# Substitutions in an antibody Fv against a LytTR family domain

The binder covered a surface where hydrophobic strands met a short loop and a helix rich in arginine and lysine. This surface belonged to a LytTR family DNA-binding domain-containing protein from Ligilactobacillus animalis. All structures and binding effects described here came from computation, not from experiment.

Target sequence: MISLNSQAGKVYAITEHGSYQIKKKLYEVAELLSPDFVKISRSEFVNLNYLDHLELTVQGTIALKLKNGTTTFVARRCVKNLKERLGI

Starting Fv: VH: EVKLVESGGGLVKLGGSLKLSCAASGFDFDIYAMSWVRQTPEKRLELVAAIDLILNIIYYPDTVKGLFTISRDNAKNTLYLQMSRLKSEDTALYYCTRYDFDYDDDYESWYWGQGTSVTVSS VL: DIVLTQSTSSLSASLGDRVTITCRASQDISNYLSWYQQRPDGTVKLLIYYASKLGSGVPSRFSGSGSGTDYSLTITNLEQEDIATYFCQQRTRYFQVTFGGGTKLEIK

In silico complex, binder last:
């Protein structure tokens, strides 16, 4: 599993094989995530094994580039924990 | 409470150098964007340096590029502005600022210190 | 650079009045516009961000409006503490902010 996110009140697991809806609340599913996952916003958790790099956008958001070629974003209030998990 | 206190201003001769400091408290220093904004005697405001402390990305406008250097000391929660080869147009009140924005909140703010005065004289 | 023009540099009004301060951008800034209050002692405070959103702890008598290139700040029920200079700021690009020239408000 690459990431867990909430969109329009629905929870999705993003995998190498596609997106799957989970009929549970985000916090309930998040409690079952492996230690490889980190919260990156109020609505998204990401598996650090799929992280490629971070970059700052011209709009001042922090983009998270994943190894599968997709991009998501890290809330600044989540950055301290993310840096600790990455050892930086 | 966010607090930004600038120091190091004063009178300096043309061509001289000066280093400003901004002591920061009340927030996690190393995860925000910070900048120096100056107000000229004509009351114009202009940004002269900015840094994103997470990714260490630095910006200077062309007017001061190569003359001003922004830096920080995370252990001291302090931002610096090194100014070199000072000109009369660098006379201004220099503010330290912190930009506070989070994309998953509908919120942003720009916190300002009280400023430190720099006067460049012949 | 994106130029912000505040066409009125000085404004005089009475307590209890409604005043409007304008800011025009040289190009579309897509509501990435903020308003700041600079008090006579030099302290600077955010009033409005994203064209119309009220900053934390700011009285509701302050409001912002506009879009595209034309923006305004409205102050109702003018109070003595509102003696200040008001600046608009755009931040369409994160580090490349510019400011308007300011509008000084005095109470007569």
């Amino acid at each position: 599993m690459i990431s867990l996110n909430s969109q329009a009140g629905k929870v999705y697991a993003i995998t190498e094989h596609g997106s799957y809806q989970i009929k549970k609340k985000l916090y309930e599913v998040a409690e079952l995530l492996s230690p490889d996952f980190v919260k990156i916003s109020r609505s998204e958790f990401v598996n650090l094994n799929y992280l490629d790099h971070l970059e700052l956008t011209v709009q001042g958001t922090i983009a998270l580039k994943l190894k599968n070629g997709t991009t998501t974003f890290v809330a600044r209030r989540c950055v301290k924990n993310l840096k600790e998990r990455l050892g930086i | 409470e966010v607090k930004l206190v600038e120091s190091g201003g004063g009178l300096v001769k043309l061509g001289g150098s000066l280093k400003l400091s901004c002591a920061a408290s009340g927030f996690d220093f190393d995860i925000y964007a910070m900048s120096w904004v100056r107000q000229t005697p004509e009351k114009r405001l202009e940004l002269v340096a900015a840094i994103d402390l997470i990714l260490n990305i630095i910006y200077y406008p062309d007017t001061v590029k190569g003359l001003f250097t922004i830096s920080r000391d995370n252990a001291k929660n302090t931002l610096y502005l090194q100014m070199s080869r000072l000109k009369s147009e660098d006379t201004a009140l220099y503010y330290c600022t912190r930009y506070d924005f989070d994309y998953d909140d509908d919120y942003e703010s720009w916190y300002w210190g009280q400023g430190t005065s720099v006067t460049v004289s012949s | 650079d994106i130029v912000l023009t505040q066409s009125t540099s000085s404004l005089s009004a009475s307590l209890g009045d409604r005043v409007t301060i304008t800011c025009r951008a040289s190009q579309d800034i897509s509501n990435y516009l903020s308003w700041y209050q600079q008090r006579p002692d030099g302290t600077v405070k955010l009033l409005i961000y994203y064209a119309s959103k009220l900053g934390s702890g700011v009285p509701s008598r302050f409001s912002g409006s506009g879009s595209g290139t034309d923006y305004s700040l409205t102050i109702t029920n003018l109070e003595q503490e509102d003696i200040a200079t008001y600046f608009c700021q755009q931040r369409t690009r994160y580090f490349q902010v510019t400011f308007g020239g300011g509008t000084k408000l005095e109470i007569k």

Numbering runs sequentially along each chain. Binder residues are marked VH or VL, and unmarked residues belong to the target. Each trial was made from, and compared with, the best design so far, called the reference.

## Trial 1: glycine in place of VH Asp102, phenylalanine in place of VL Tyr94

VH Asp102, in CDR-H3, lay against Arg76 and formed a salt bridge with Arg77. VL Tyr94, in CDR-L3, touched Leu56, Gln59 and Gly60 and shared a backbone hydrogen bond with Val58. Computed binding went down. Glycine held no contact, and phenylalanine lost Leu56. Removing an acid beside the arginines was a plausible cause, though neither substitution was isolated.

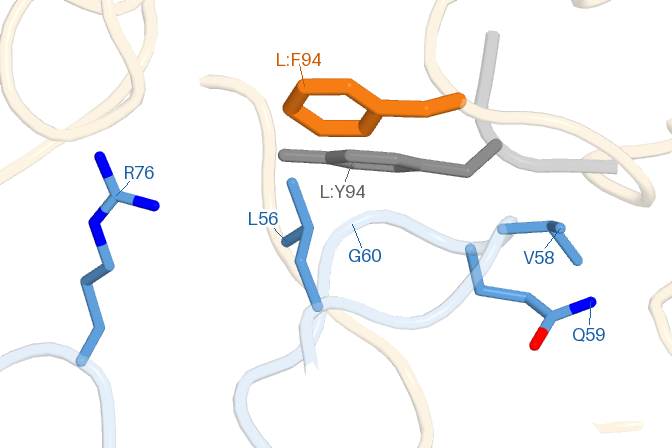
Phenylalanine in place of VL Tyr94 near Leu56, Val58, Gln59, Gly60 and Arg76, with the old side chain gray, the new one orange and target residues blue. The close-ups each come from a single predicted structure, whose polar contacts are dashed; the text follows the consensus of the predictions, so the two can differ.

## Trial 2: tyrosine in place of VL Phe95

This CDR-L3 phenylalanine had no lasting target contact. Predicted affinity was lower. Tyrosine made none either, so the contacts left the result unexplained.

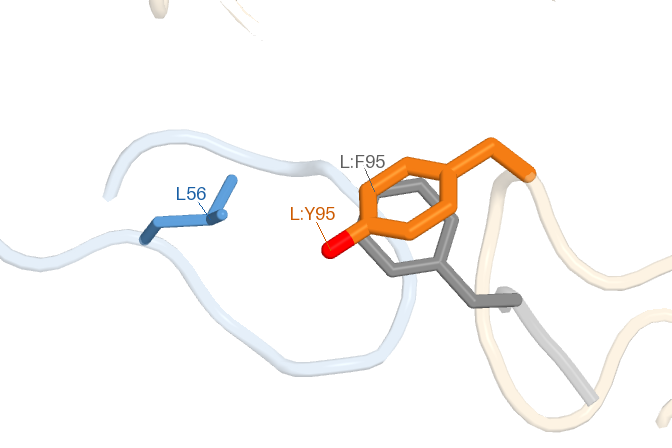
Tyrosine in place of VL Phe95, with Leu56.

## Trial 3: valine in place of VH Ile57, tyrosine in place of VL Arg93

VH Ile57, in CDR-H2, rested on Leu56, and VL Arg93 on Val58. The pair was predicted to be harmless. Valine only grazed Leu56, while tyrosine kept the Val58 contact, which apparently needed no charge. The reference stayed.

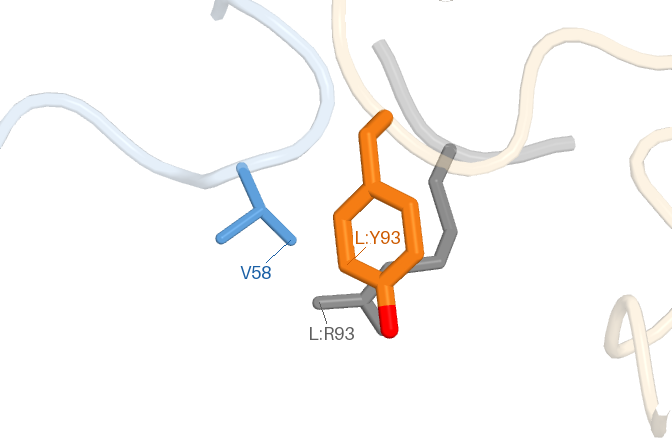
Tyrosine in place of VL Arg93, with Val58.

## Trial 4: serine in place of VH Asp104

This CDR-H3 aspartate touched Ser41 and Ala75, hydrogen-bonded with Arg42 and paired with Arg77. Computed binding hardly moved. Serine merely brushed Ser41, but the pose shifted, bringing VH Ile31 against Arg77 and VH Ile54 against Arg76, perhaps in compensation.

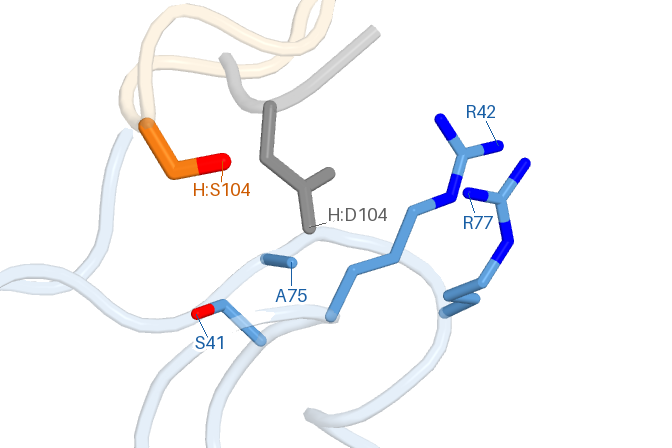
Serine in place of VH Asp104, with Ser41, Arg42, Ala75 and Arg77.

## Trial 5: tyrosine in place of VH Asp28, methionine in place of VH Ala33, leucine in place of both VH Asp52 and VH Phe101

In CDR-H1, VH Asp28 grazed Lys80 and VH Ala33 grazed Arg76. VH Asp52 touched Leu56 and paired with Arg76, while VH Phe101 met Thr61. Predicted affinity was far lower, and the Fv could not be placed reliably. Lost acids or added bulk near the basic helix may have been responsible.

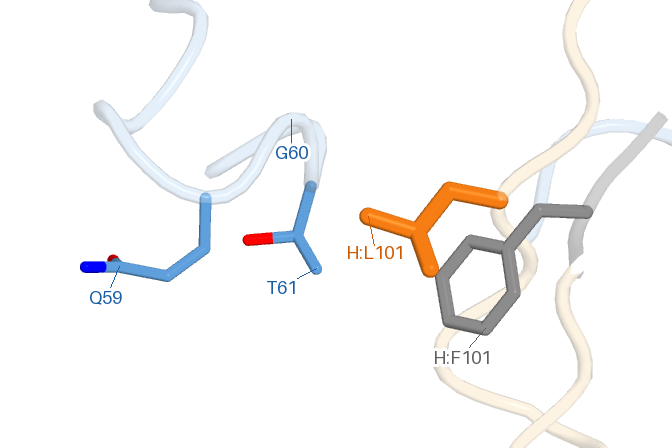
Leucine in place of VH Phe101, with Gln59, Gly60 and Thr61.

## Trial 6: leucine in place of VL Tyr94

The tyrosine lay across Leu56, Gln59 and Gly60, its backbone bonded to Val58. The substitution was expected to leave affinity about the same. Leucine retained the backbone bond and Gly60, suggesting that the ring was dispensable.

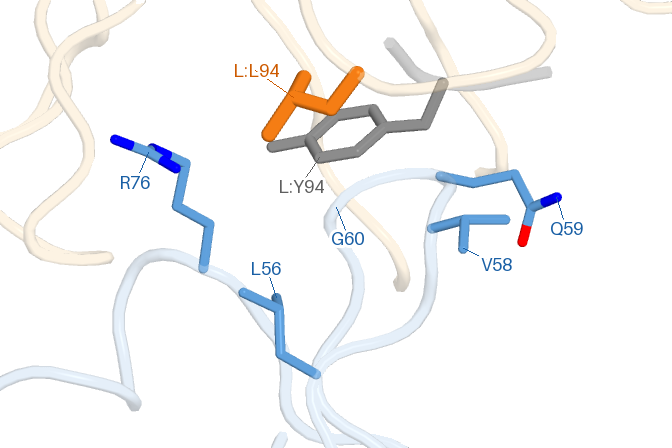
Leucine in place of VL Tyr94, with Leu56, Val58, Gln59, Gly60 and Arg76.

## Trial 7: valine in place of VH Ile31, threonine in place of VH Asp52, leucine in place of VH Tyr103, histidine in place of VL Phe95

The VH Ile31 backbone and the VH Asp52 carboxylate both engaged Arg76. VH Tyr103 covered Thr61, Phe73, Val74 and Ala75, while VL Phe95 held no contact. The set was predicted to destabilize the complex severely, and no dependable binding arrangement emerged. As in trial 5, VH Asp52 had been replaced, which made it a suspect without establishing its role.

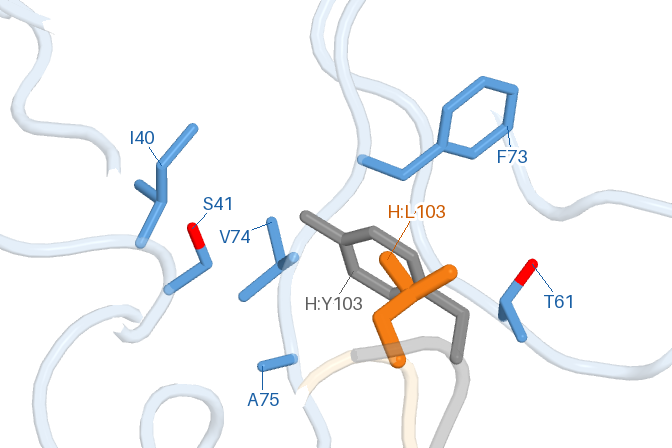
Leucine in place of VH Tyr103, with Ser41, Thr61, Phe73, Val74 and Ala75.

## Trial 8: glutamate in place of VH Asp104, valine in place of VL Thr92

VH Asp104 engaged Ser41, Arg42, Ala75 and Arg77, whereas VL Thr92 had no steady partner. Computed binding went up, and this design became the reference. Glutamate hydrogen-bonded to Ser41 and formed a salt bridge with Arg42, while valine brushed Val58 and Gln59. The longer acid may have fitted Arg42 better, although the CDR-H3 salt bridges to Arg77 were lost and valine could also have contributed.

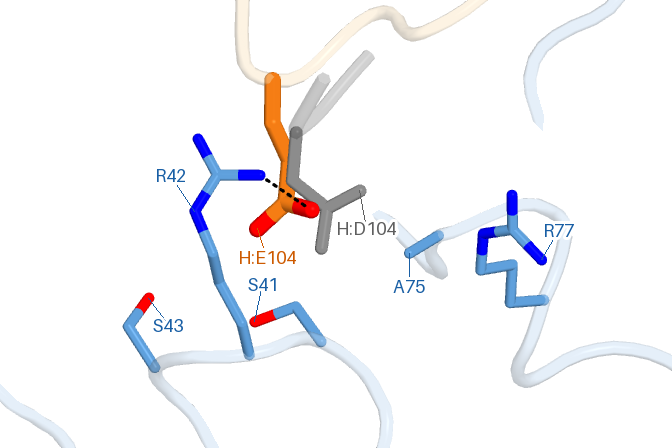
Glutamate in place of VH Asp104, with Ser41, Arg42, Ser43, Ala75 and Arg77.

## Trial 9: isoleucine in place of VH Tyr103

The tyrosine now touched Phe73 and Val74 and hydrogen-bonded to the Phe73 backbone. Predicted affinity was essentially unchanged, so tyrosine stayed. Isoleucine lay against Phe73 and Ala75, and hydrophobic contact seemed sufficient there.

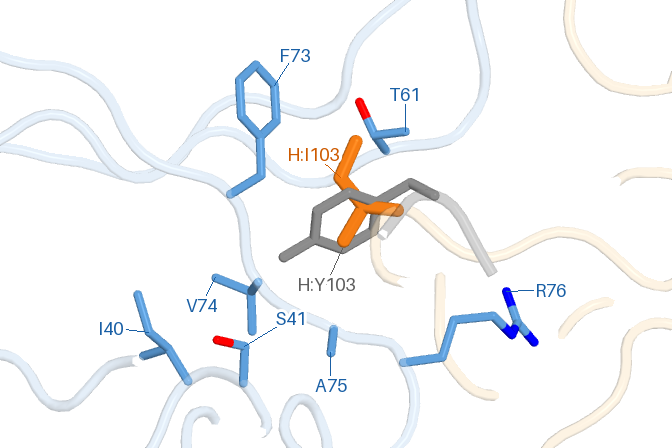
Isoleucine in place of VH Tyr103, with Thr61, Phe73, Val74, Ala75 and Arg76.

## Trial 10: lysine in place of VL Tyr94

Besides its backbone bond to Val58, the tyrosine touched Gln59 and Gly60. The substitution was predicted to be harmful. Lysine kept that bond and Gly60, as leucine had, but brought a positive charge close to Arg76. Repulsion probably outweighed the salt bridges that CDR-H3 regained with Arg77.

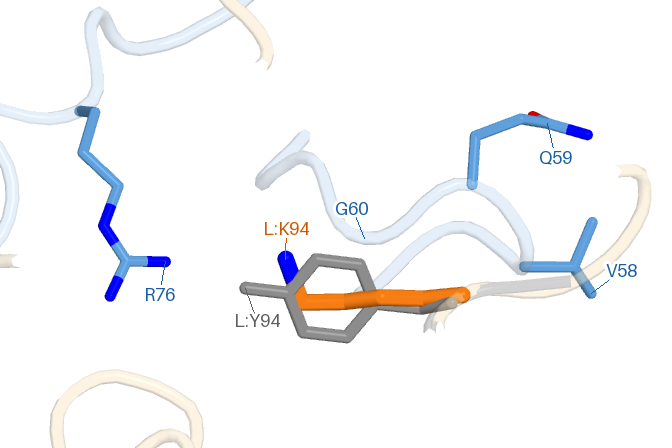
Lysine in place of VL Tyr94, with Val58, Gln59, Gly60 and Arg76.

## Trial 11: leucine in place of VH Ile54, isoleucine in place of VL Tyr32, serine in place of VL Arg91, glutamine in place of VL Tyr94

VH Ile54 contacted Arg76, Val79 and Lys83. The three VL residues all engaged Gln59, with VL Arg91 hydrogen-bonded to its backbone. Computed binding went down sharply. The pose shifted, the new leucine met the target's Leu54 and Ile62, and the new VL residues made faint contacts at most. Losing the hold on the Gln59 loop was a likely cause.

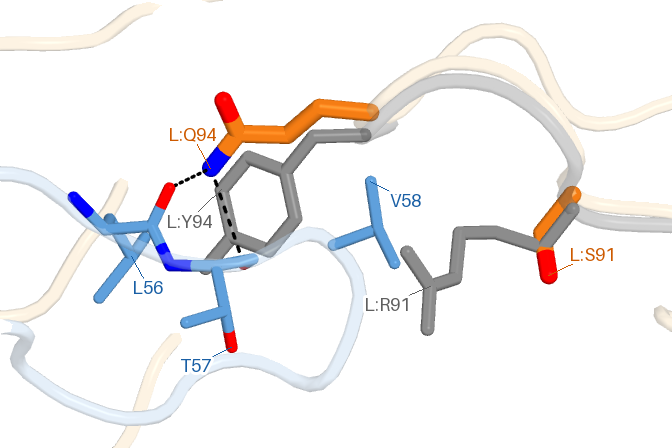
Glutamine in place of VL Tyr94 and serine in place of VL Arg91, with Leu56, Thr57 and Val58, the old binder overlaid on the new pose.

## Trial 12: threonine in place of VH Leu55, methionine in place of VH Tyr103, arginine in place of VH Glu104, leucine in place of VH Asp105

VH Leu55 touched Leu56, Gly60 and Ile62, VH Tyr103 lay on Phe73 and Val74, and both acids paired with Arg42. Together the substitutions were expected to reduce affinity. Threonine kept only Leu56, methionine and arginine held nothing, and leucine skimmed Phe73. Turning an acidic stretch basic beside Arg42 probably contributed.

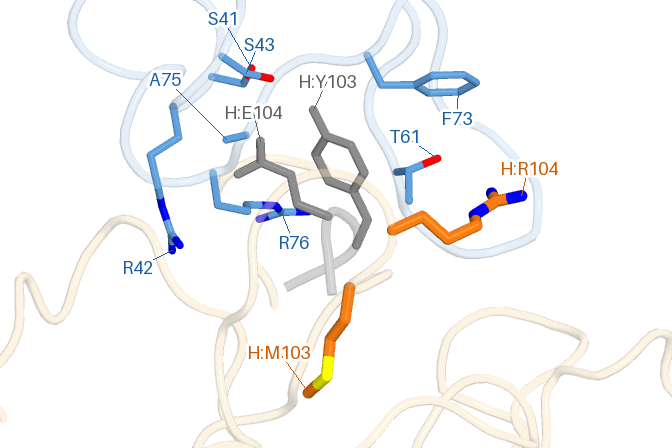
Arginine in place of VH Glu104 and methionine in place of VH Tyr103, with Ser41, Arg42, Thr61, Phe73 and Ala75.

## Trial 13: glutamate in place of VH Asp30

This CDR-H1 aspartate had no persistent contact. Computed binding stayed level, and the reference stood. Glutamate reached Lys80, but solvent exposure may have left that salt bridge worth little.

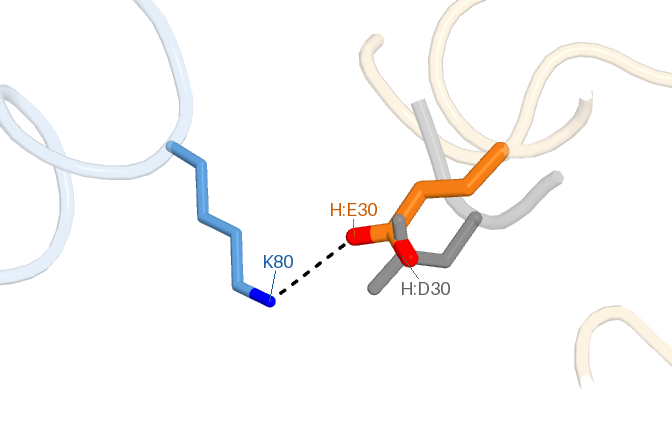
Glutamate in place of VH Asp30, with Lys80.

## Trial 14: asparagine in place of VH Asp102

In this reference, the aspartate formed a salt bridge with Arg42. Predicted affinity was lower. Asparagine, similar in size but neutral, only grazed Arg42. This pointed to the charge as what mattered, consistent with glycine in trial 1.

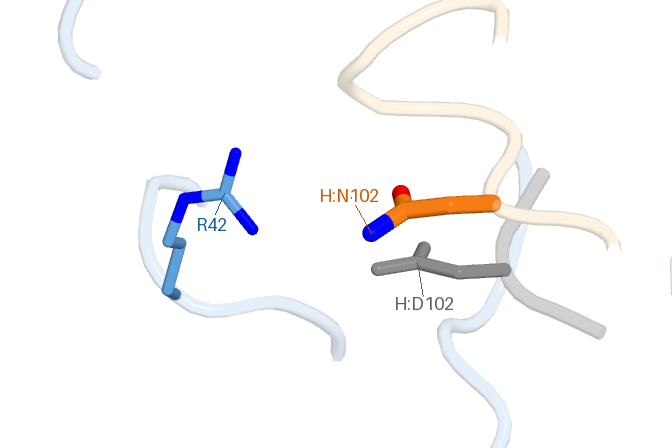
Asparagine in place of VH Asp102, with Arg42.

## Trial 15: proline in place of VH Ile58

This CDR-H2 isoleucine made no sustained target contact. The substitution was predicted to stabilize the complex and was carried forward. Proline made no contact either, but the pose shifted. CDR-H1 gained contacts with Val79, Lys80 and Lys83, while VH Ile54 left Arg76 and Val79, and VH Asp52 lost its salt bridge. Proline may have acted indirectly by reshaping the backbone.

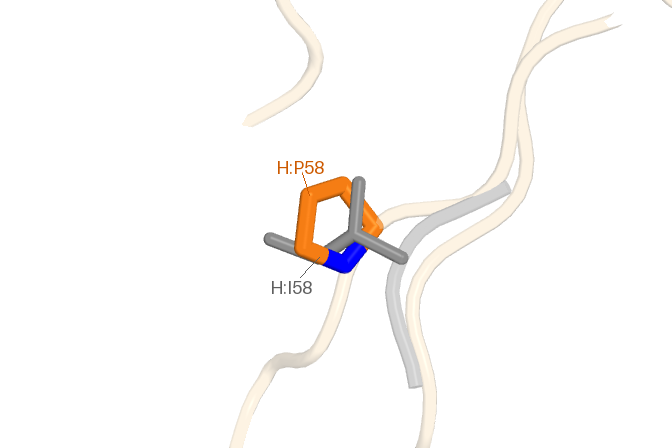
Proline in place of VH Ile58, with the old binder overlaid on the new pose and no target residue near enough to draw.

## Trial 16: tyrosine in place of VH Phe101, isoleucine in place of VH Tyr103, glutamate in place of VH Tyr107, proline in place of VL Tyr94

VH Phe101 touched Gln59, VH Tyr103 spanned Thr61 and Phe73 through Ala75, and VH Tyr107 had no partner. VL Tyr94 engaged Val58 and Gly60. The set was expected to enhance affinity and became the reference. Tyrosine kept Gln59, isoleucine kept Phe73, glutamate held no contact, and proline rested on Leu56 and Val58. VH Ile54 also gained the target's Leu54, and VH Leu55 gained Ile88. Better hydrophobic fit was plausible, but no single substitution could be credited.

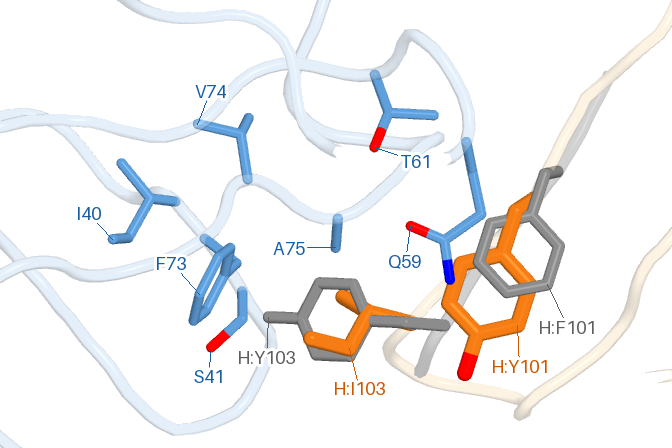
Isoleucine in place of VH Tyr103 and tyrosine in place of VH Phe101, with Gln59, Thr61, Phe73, Val74 and Ala75.

## Trial 17: asparagine in place of VL Arg91

The arginine now lay against Val58. Computed binding went down steeply. Asparagine scarcely reached Val58, and VH Asp102 lost its hydrogen bond to the Arg76 backbone. The long side chain may have supported the neighboring loops, which would also fit the outcome with serine in trial 11.

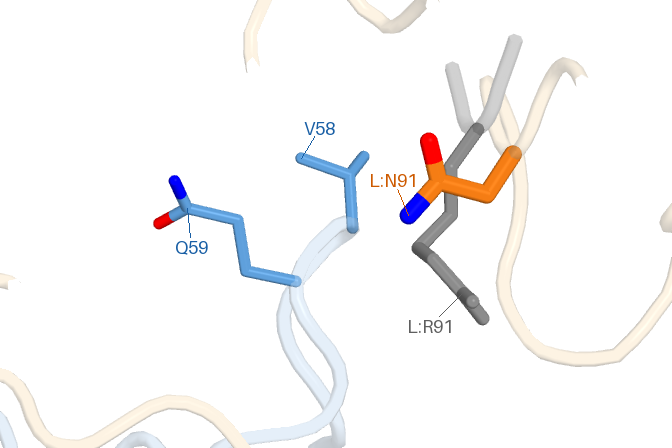
Asparagine in place of VL Arg91, with Val58 and Gln59.

## The final design and what the target favored

The design from trial 16 was the best overall, with a confidently modelled interface and far higher predicted affinity than the start. It carried VH Pro58, Tyr101, Ile103, Glu104 and Glu107 on the heavy side, and VL Val92 and Pro94 on the light side.

Final Fv: VH: EVKLVESGGGLVKLGGSLKLSCAASGFDFDIYAMSWVRQTPEKRLELVAAIDLILNIPYYPDTVKGLFTISRDNAKNTLYLQMSRLKSEDTALYYCTRYDYDIEDDEESWYWGQGTSVTVSS VL: DIVLTQSTSSLSASLGDRVTITCRASQDISNYLSWYQQRPDGTVKLLIYYASKLGSGVPSRFSGSGSGTDYSLTITNLEQEDIATYFCQQRVRPFQVTFGGGTKLEIK

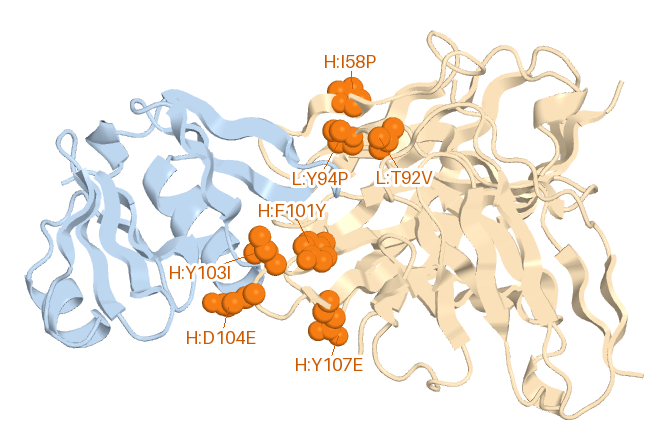
The final complex, with the target pale blue, the binder pale orange and side chains that differ from the start as orange spheres.

The predictions favored an acidic CDR-H3 facing Arg42, Arg76 and Arg77. VH Asp102 had the clearest support, and VH Asp100, VH Glu104 and VH Asp105 supplied salt bridges, although position 104 had tolerated serine. Hydrophobic side chains suited the strands: VH Ile54 on Leu54, Leu56 and Ile62, and tyrosine or isoleucine at VH 103 on Phe73. Around Val58, the predictions favored the long VL Arg91 and an uncharged, largely nonpolar residue at VL 94. VH Pro58 was favored without touching the target.

The predictions argued against neutralizing VH Asp102, shortening VL Arg91, putting a positive charge at VL 94 near Arg76, or adding a hydroxyl to VL Phe95. Replacing VH Asp52 or making VH 104 basic also looked risky, though each was tried only alongside other substitutions.